Substitutions in a minibinder against a Pseudomonadota cytidine deaminase

The binder covers a patch of cytidine deaminase formed by a helix near the N-terminus and a neighbouring strand, where hydrophobic side chains lie among charged and polar ones. All structures and binding effects described here are computed, and none has been measured.

Target sequence: MMEIPIQEMFKLAKQALKNAYVPLCKFPVGACIRTVEGQLFYGCNWENAATPLSQCAETSAISQMLSNGYRKISEVVLVAEKIDVCTPCGACRQRLFEFADDNVKIYACGIDGKINKIFELNELLPAAFRFDLKAAS

Starting binder, 73 residues: SGKEYDIGRYRAVRANILIVVAYEDEDGEIHDVVFRVNKDGTVEDTDDDYENYSDEDKAEWRRVAEEVARRNQ

Computed backbone of the complex, before any changes:
């Protein structure tokens, strides 16, 4: 069942998806993150001719979150134009983990707005690498 | 970003220059439309779903989005 707050995130992610720059893979993705403070940030994927320099939608949204002074994710919505269940790539799983607790939910939505699968972050990257920043400070 | 509004039967959220307006119908189905806020405070529809609504419904959606844009400033 989709709740209005998740549907709002889906609409933002879908709007971002429309701007994806994907001439090579032709695989547009949009992401929306909500911070623990309730702030919303969204982004799309974009490619570079040197493909290792390409950026996923989740990281685009994280960059906006950080640039606006927020660091802690409470929810993520992902939408891919061409598949019903888009999961973060391995790199983006680790990037999300940097700013999220293990139990953060990732909602994989179809382009039609249906929530097709909900993951907890810890099931996508079990035993994830994490610095103990409390000990380092 | 992410400020929430309640206007009649509608719930809205503003995230940067986008406003999402939504309501739940009597069957429990969610209807929503996205608008973009222009520099002058007017709103533009940017959602493919908007074209499927009647002119009367379109006007109502737009009126709610305009109110959200006004309340944000």
């Amino acid at each position: 069942m989709m709740e209005i707050p998740i549907q709002e995130m889906f609409k933002l992610a879908k709007q971002a998806l429309k701007n994806a720059y994907v001439p090579l893979c032709k695989f547009p993705v949009g992401a929306c993150i909500r911070t623990v403070e309730g702030q919303l940030f969204y982004g799309c994927n974009w490619e570079n001719a040197a493909t290792p320099l390409s950026q996923c939608a989740e990281t685009s949204a994280i960059s906006q979150m950080l640039s606006n002074g927020y660091r802690k994710i409470s929810e993520v919505v992902l939408v891919a134009e061409k598949i019903d269940v888009c999961t973060p790539c391995g790199a983006c799983r680790q990037r999300l983990f940097e700013f999220a607790d293990d139990n953060v939910k990732i909602y994989a939505c179809g382009i039609d707005g249906k929530i097709n699968k909900i993951f907890e972050l810890n099931e996508l990257l079990p035993a994830a690498f994490r610095f103990d920043l409390k000990a380092a400070s | 970003s992410g400020k929430e509004y309640d206007i009649g039967r509608y719930r809205a959220v503003r995230a940067n220059i986008l406003i999402v307006v939504a309501y739940e119908d009597e069957d429990g189905e969610i209807h929503d439309v996205v608008f973009r806020v222009n520099k002058d405070g007017t709103v533009e529809d940017t959602d493919d779903d908007y074209e499927n609504y009647s002119d009367e419904d379109k006007a109502e959606w737009r009126r709610v989005a305009e109110e959200v844009a006004r309340r944000n400033q």

The binder lays a β-sheet across the target helix, which presents I4, Q7, E8, K11, L12, Q15 and K18, and also reaches Q39, L40 and Y42 on the strand. Each mutant is compared with the parent sequence, meaning the best design up to that point. Substitutions always refer to the binder.

I17N leaves predicted binding about the same, and the parent sequence is kept. This loop position only grazes target Y42, whether it holds isoleucine or asparagine, so the change in polarity probably has little to act on.

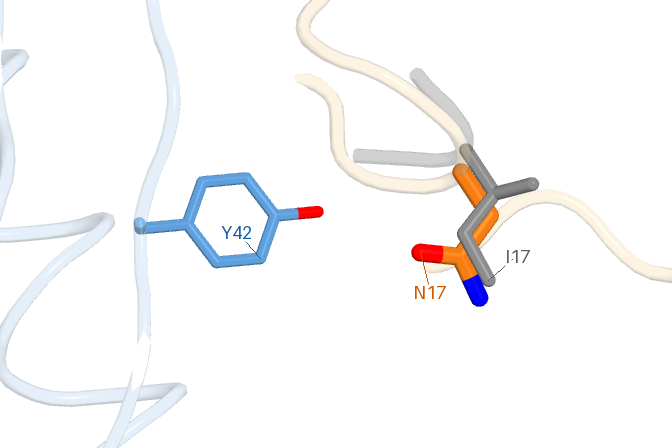
Binder I17N beside target Y42, with the old side chain gray, the new one orange and target residues blue. Here and below, any dashes link polar atoms that lie close in one sampled model; the description keeps to bonds found in a majority of the models.

With A15W, computed binding goes down sharply, and the substitution is dropped. Binder A15 sits on a strand against target L12 and Y42, and its backbone hydrogen-bonds to Y42. The mutant has no reliable modelled pose, but an indole ring plausibly cannot fit where a methyl group lets the chains approach so closely.

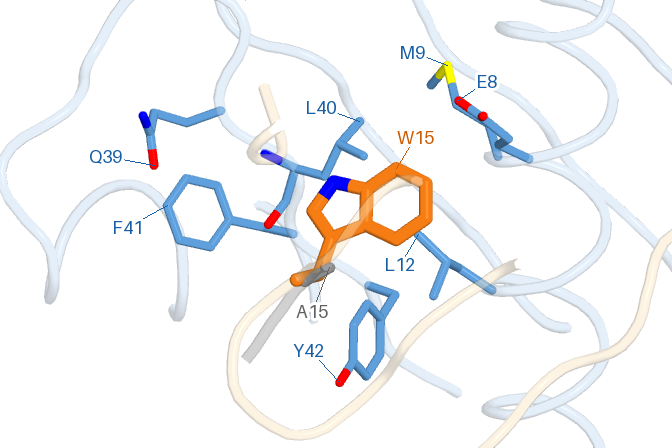
A15W laid onto the parent pose, with target residues including L12, L40 and Y42.

G2H+D32E+V34L comes out far behind in the prediction and is discarded. In the parent sequence, binder G2 skims target G38 and L40, D32 hydrogen-bonds to Q7 and forms a salt bridge with K11, and V34 rests against K11 and Q15. Every replacement is larger, so crowding is possible, but the mutant cannot be placed with confidence and no single substitution can be blamed.

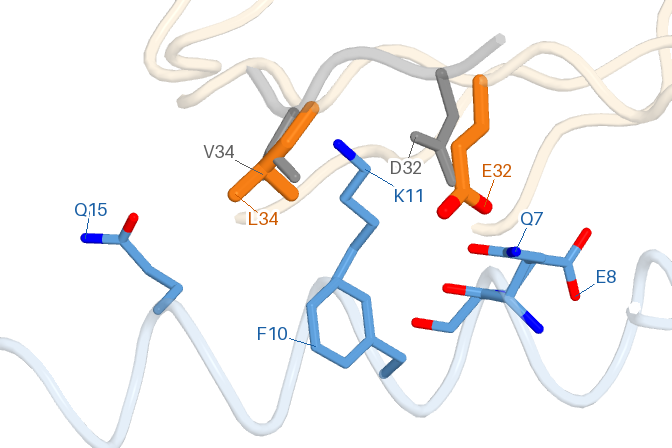
D32E and V34L near target Q7, K11 and Q15.

I30V is predicted to be tolerated, with no clear gain, so the parent sequence stands. Valine keeps the strand's contacts with target I4 and Q7, suggesting that the extra carbon of isoleucine adds little.

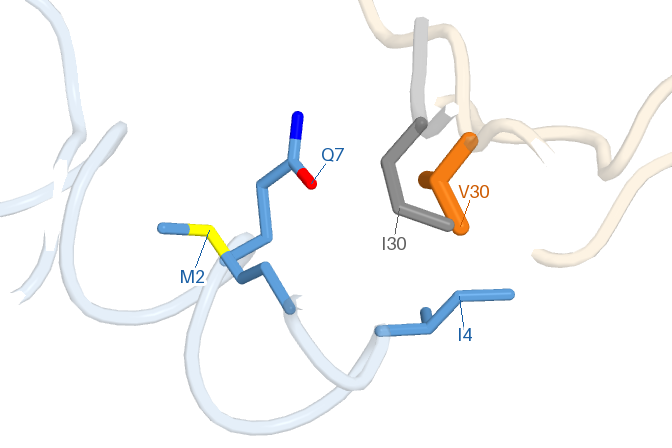
I30V with target M2, I4 and Q7.

Computed binding holds roughly steady with D49V, which is not adopted. The aspartate, in a binder helix, forms a salt bridge with target K11, whereas valine hardly reaches the lysine. A backbone hydrogen bond between binder S1 and target L40 also disappears. K11 has other acidic partners in binder D32 and D47, which may make this one dispensable.

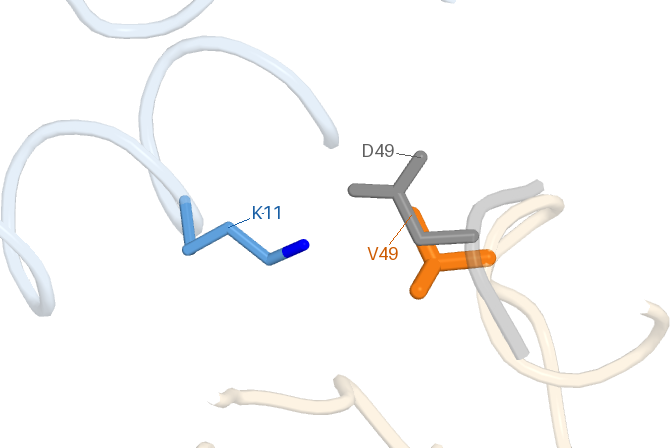
D49V beside target K11.

For I30V+V34A+T46V, predicted binding is stronger, and this mutant becomes the parent sequence. Binder V30 still meets target I4 and Q7, while A34 keeps contact with Q15 but leaves K11. In the loop, V46 retains a backbone hydrogen bond to K18 and loses the threonine's hydrogen bonding to Q15. Elsewhere, binder A22 now touches I4, and D47 settles against K11. Smaller or less polar side chains may let the sheet sit better on the helix. I30V alone was neutral, but the gain cannot be assigned to any one substitution.

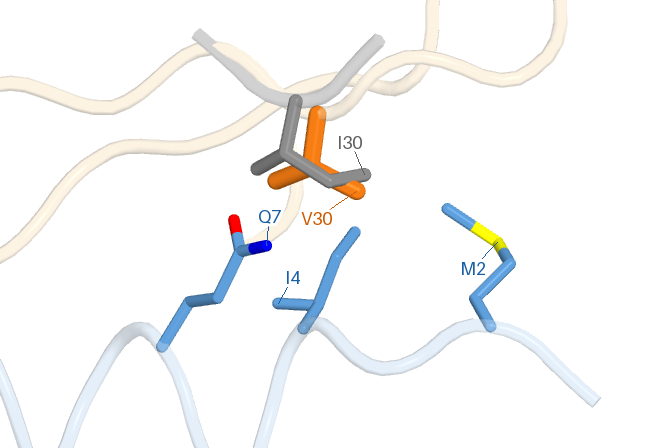
I30V, one of this mutant's substitutions, with target M2, I4 and Q7.

R11K+V13Y+N16M is predicted to be severely damaging and is set aside. Binder R11 lies against target I4 and forms a salt bridge with E8, V13 fits against E8 and L40, and N16 merely brushes Y42 and Q64. No dependable pose emerges. A tyrosine in the valine's place could obstruct the sheet, although this mutant does not test that separately.

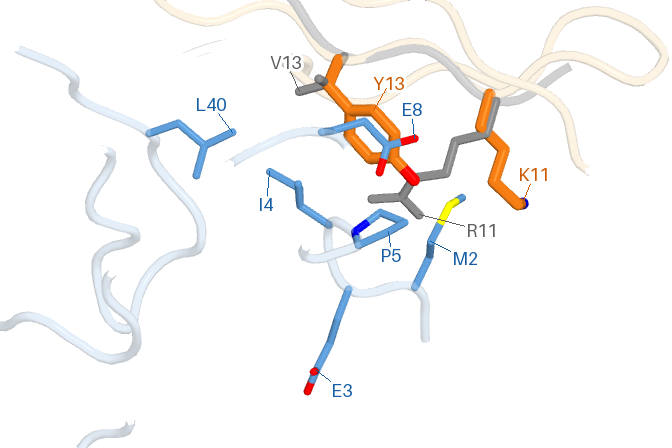
V13Y and R11K with target residues including I4, E8 and L40.

R11F+A12S+D49Q also makes computed binding fall steeply, leaving the parent sequence in place. It removes the charges that pair binder R11 with target E8 and binder D49 with target K11, and adds a hydroxyl at A12, which is only marginally in contact with E8. The mutant's placement is uncertain. Since D49V was tolerated, the phenylalanine is a likelier cause than the loss of aspartate, but this is an inference.

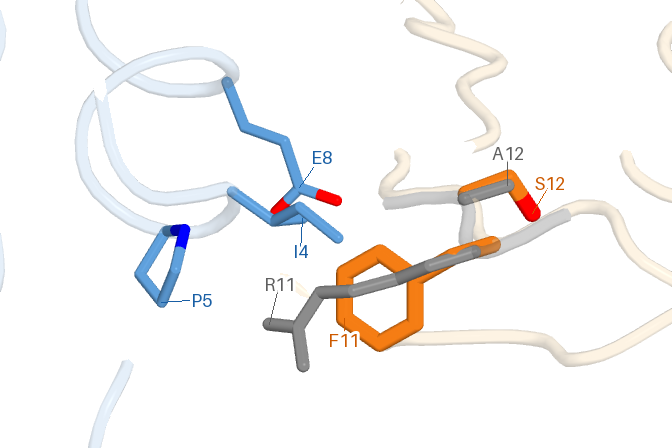
R11F and A12S near target I4, P5 and E8.

Predicted binding is much weaker for S1V+A15W+V20L, which is not retained. Binder S1 hydrogen-bonds to target Q39 and L40, A15 nestles against L12 and Y42, and V20 sits over E8, K11 and L12. The prediction gives no trustworthy complex. A15W was very damaging alone and could account for the result, so little is learned about the other substitutions.

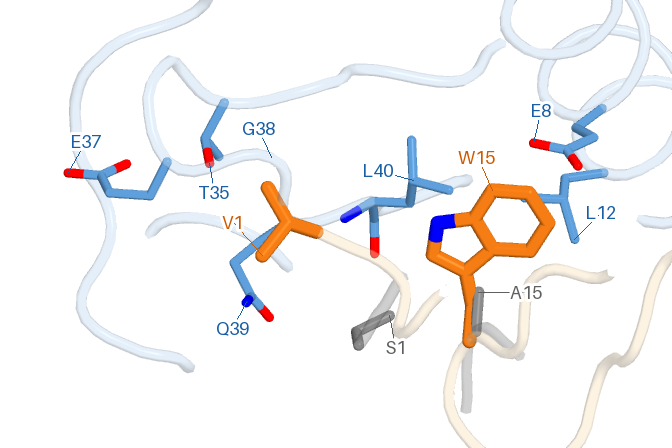
A15W and S1V laid onto the parent pose, with target residues including L12, Q39 and L40.

G2S comes out ahead in the prediction and is carried forward. Where glycine made only glancing contact with target G38 and L40, serine lies against L40 and hydrogen-bonds to its backbone, while its own backbone bonds to Q39. Binder S1 gives up its corresponding hydrogen bonds, so the anchor effectively moves along by a residue. A small hydroxyl side chain suits an exposed strand edge, and replacing glycine may also steady the terminus.

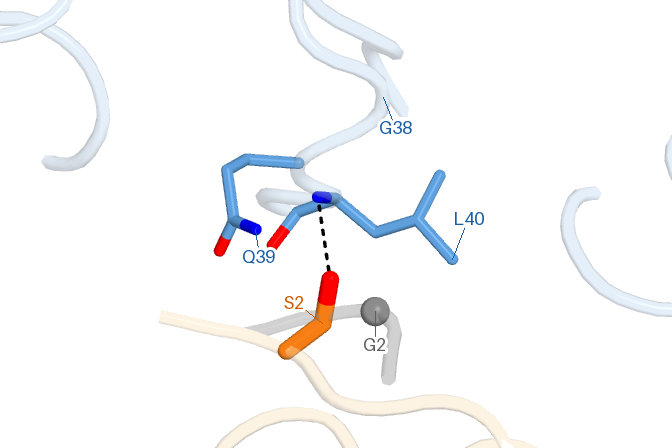
G2S with target G38, Q39 and L40.

R11Y is expected to hurt binding and is rejected. Tyrosine still contacts target I4 and E8, but the salt bridge to E8 is gone, as is the contact between binder A22 and I4. A rigid, neutral ring seems less suited to this spot beside a glutamate than a flexible, positive side chain.

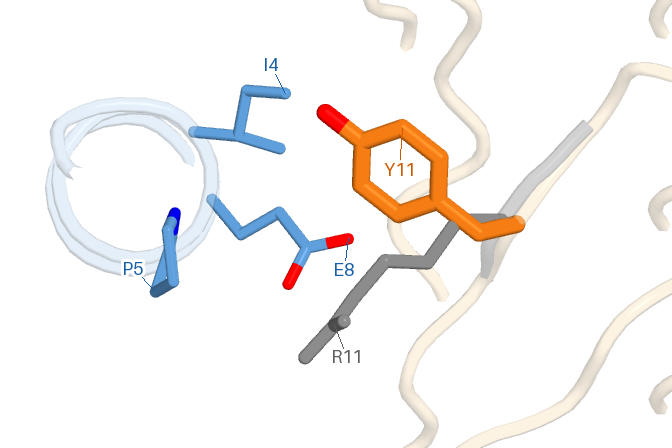
R11Y with target I4, P5 and E8.

A22L makes little difference to computed binding, and alanine stays. Leucine at this strand position trades contact with target I4 for Q7 and E8, and binder N16 comes against Y42. Meanwhile, binder V20 loses contact with E8, D32 loses its backbone hydrogen bond to K11, and D47 no longer lies against that lysine. The gains and losses appear to cancel.

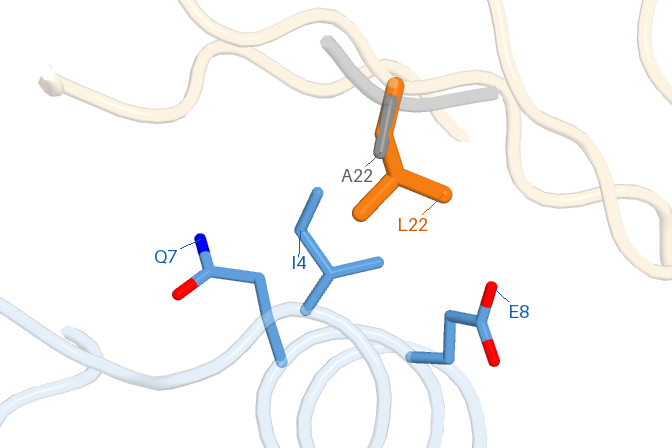
A22L with target I4, Q7 and E8.

The prediction puts R11D+A12P+N16Q far behind, so the parent sequence is unchanged. Aspartate replaces the arginine paired with target E8 and could repel that glutamate. Binder A12 and N16 touch the target only lightly, but proline at position 12 removes a backbone NH and could distort the strand. With no credible pose, these effects cannot be separated.

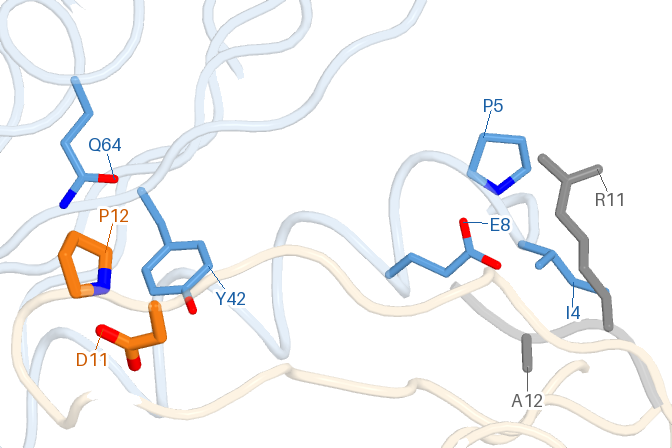
R11D and A12P laid onto the parent pose, with target residues including I4, P5 and E8.

R11K alone leaves predicted binding essentially level, and arginine is kept. Lysine stays against target I4 but loses contact with E8, including the salt bridge. That bridge is therefore apparently not essential, and a long, flexible, positive side chain may be enough. The result also points toward V13Y or N16M as the trouble in R11K+V13Y+N16M.

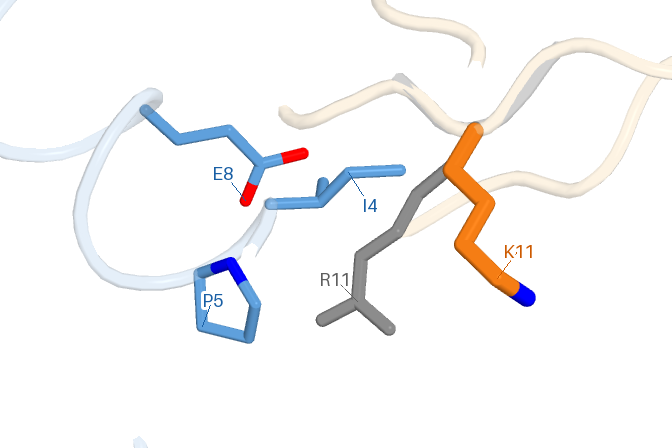
R11K with target I4, P5 and E8.

With D32A, computed binding goes up greatly, and the mutant becomes the parent sequence. Alanine gives up the salt bridge to target K11 but keeps the backbone hydrogen bond and close contact with it, and now also rests against Q7. A carboxylate pressed between sheet and helix may cost more in lost hydration than its salt bridge repays, especially with binder D47 and D49 available to K11. This would fit the poor prediction for the mutant containing D32E, though that carried other substitutions.

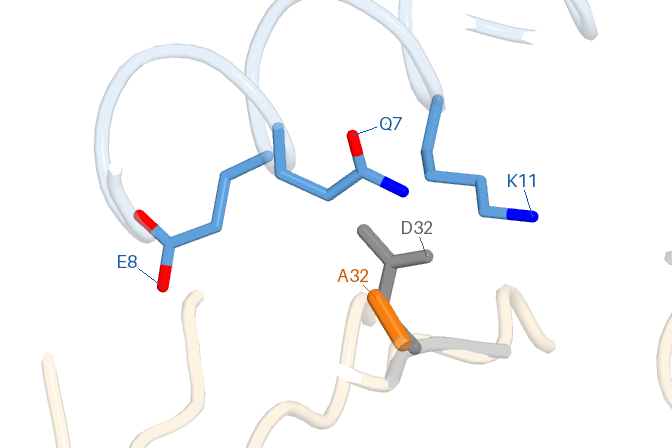
D32A with target Q7, E8 and K11.

V20R is expected to hurt binding badly and is not kept. Binder V20 sits in the middle of the sheet against target E8, K11 and L12. No convincing pose is found for arginine, which would probably crowd this space and bury a positive charge beside K11.

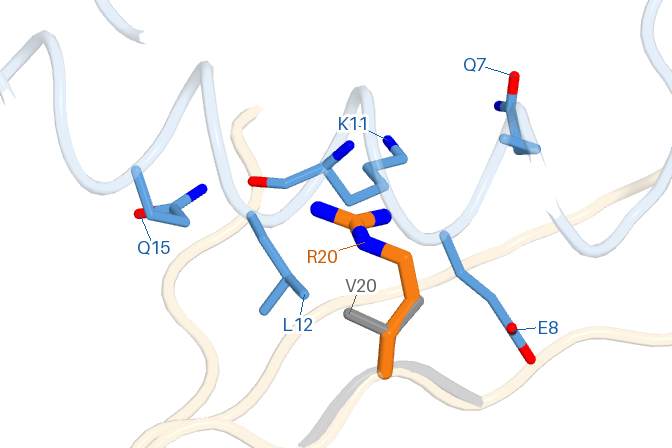
V20R laid onto the parent pose, with target Q7, E8, K11, L12 and Q15.

The best design overall carries G2S+I30V+D32A+V34A+T46V. Its predicted binding is far stronger than that of the starting binder, and its interface is modelled with confidence.

Final binder: SSKEYDIGRYRAVRANILIVVAYEDEDGEVHAVAFRVNKDGTVEDVDDDYENYSDEDKAEWRRVAEEVARRNQ

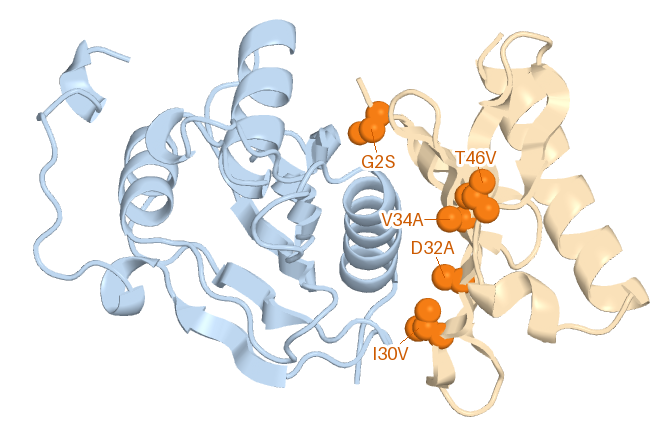
The final complex, with the target pale blue, the binder pale orange and side chains that differ from the start as orange spheres.

For this target, the predictions favor a sheet of compact, uncharged side chains lying close against the helix. Binder V13, A15, L18 and V20 form the core over target E8, L12, L40 and Y42, although V13 was never varied alone and L18 not at all. V30, A32 and A34 follow the helix from I4 to Q15, with alanine strongly preferred to aspartate at position 32. Serine at position 2 anchors the binder to Q39 and L40, and the backbone of V46 bonds to Q15 and K18. Charge appears best placed at the rim, with arginine or lysine at position 11 near target I4 and E8, and acidic residues near K11, of which D49 can be spared. Positions 17, 22 and 30 tolerate the single changes tried. The predictions argue against bulk at position 15, a large charged residue at 20, an aromatic ring at 11 and an acid at 32, even one that forms a salt bridge.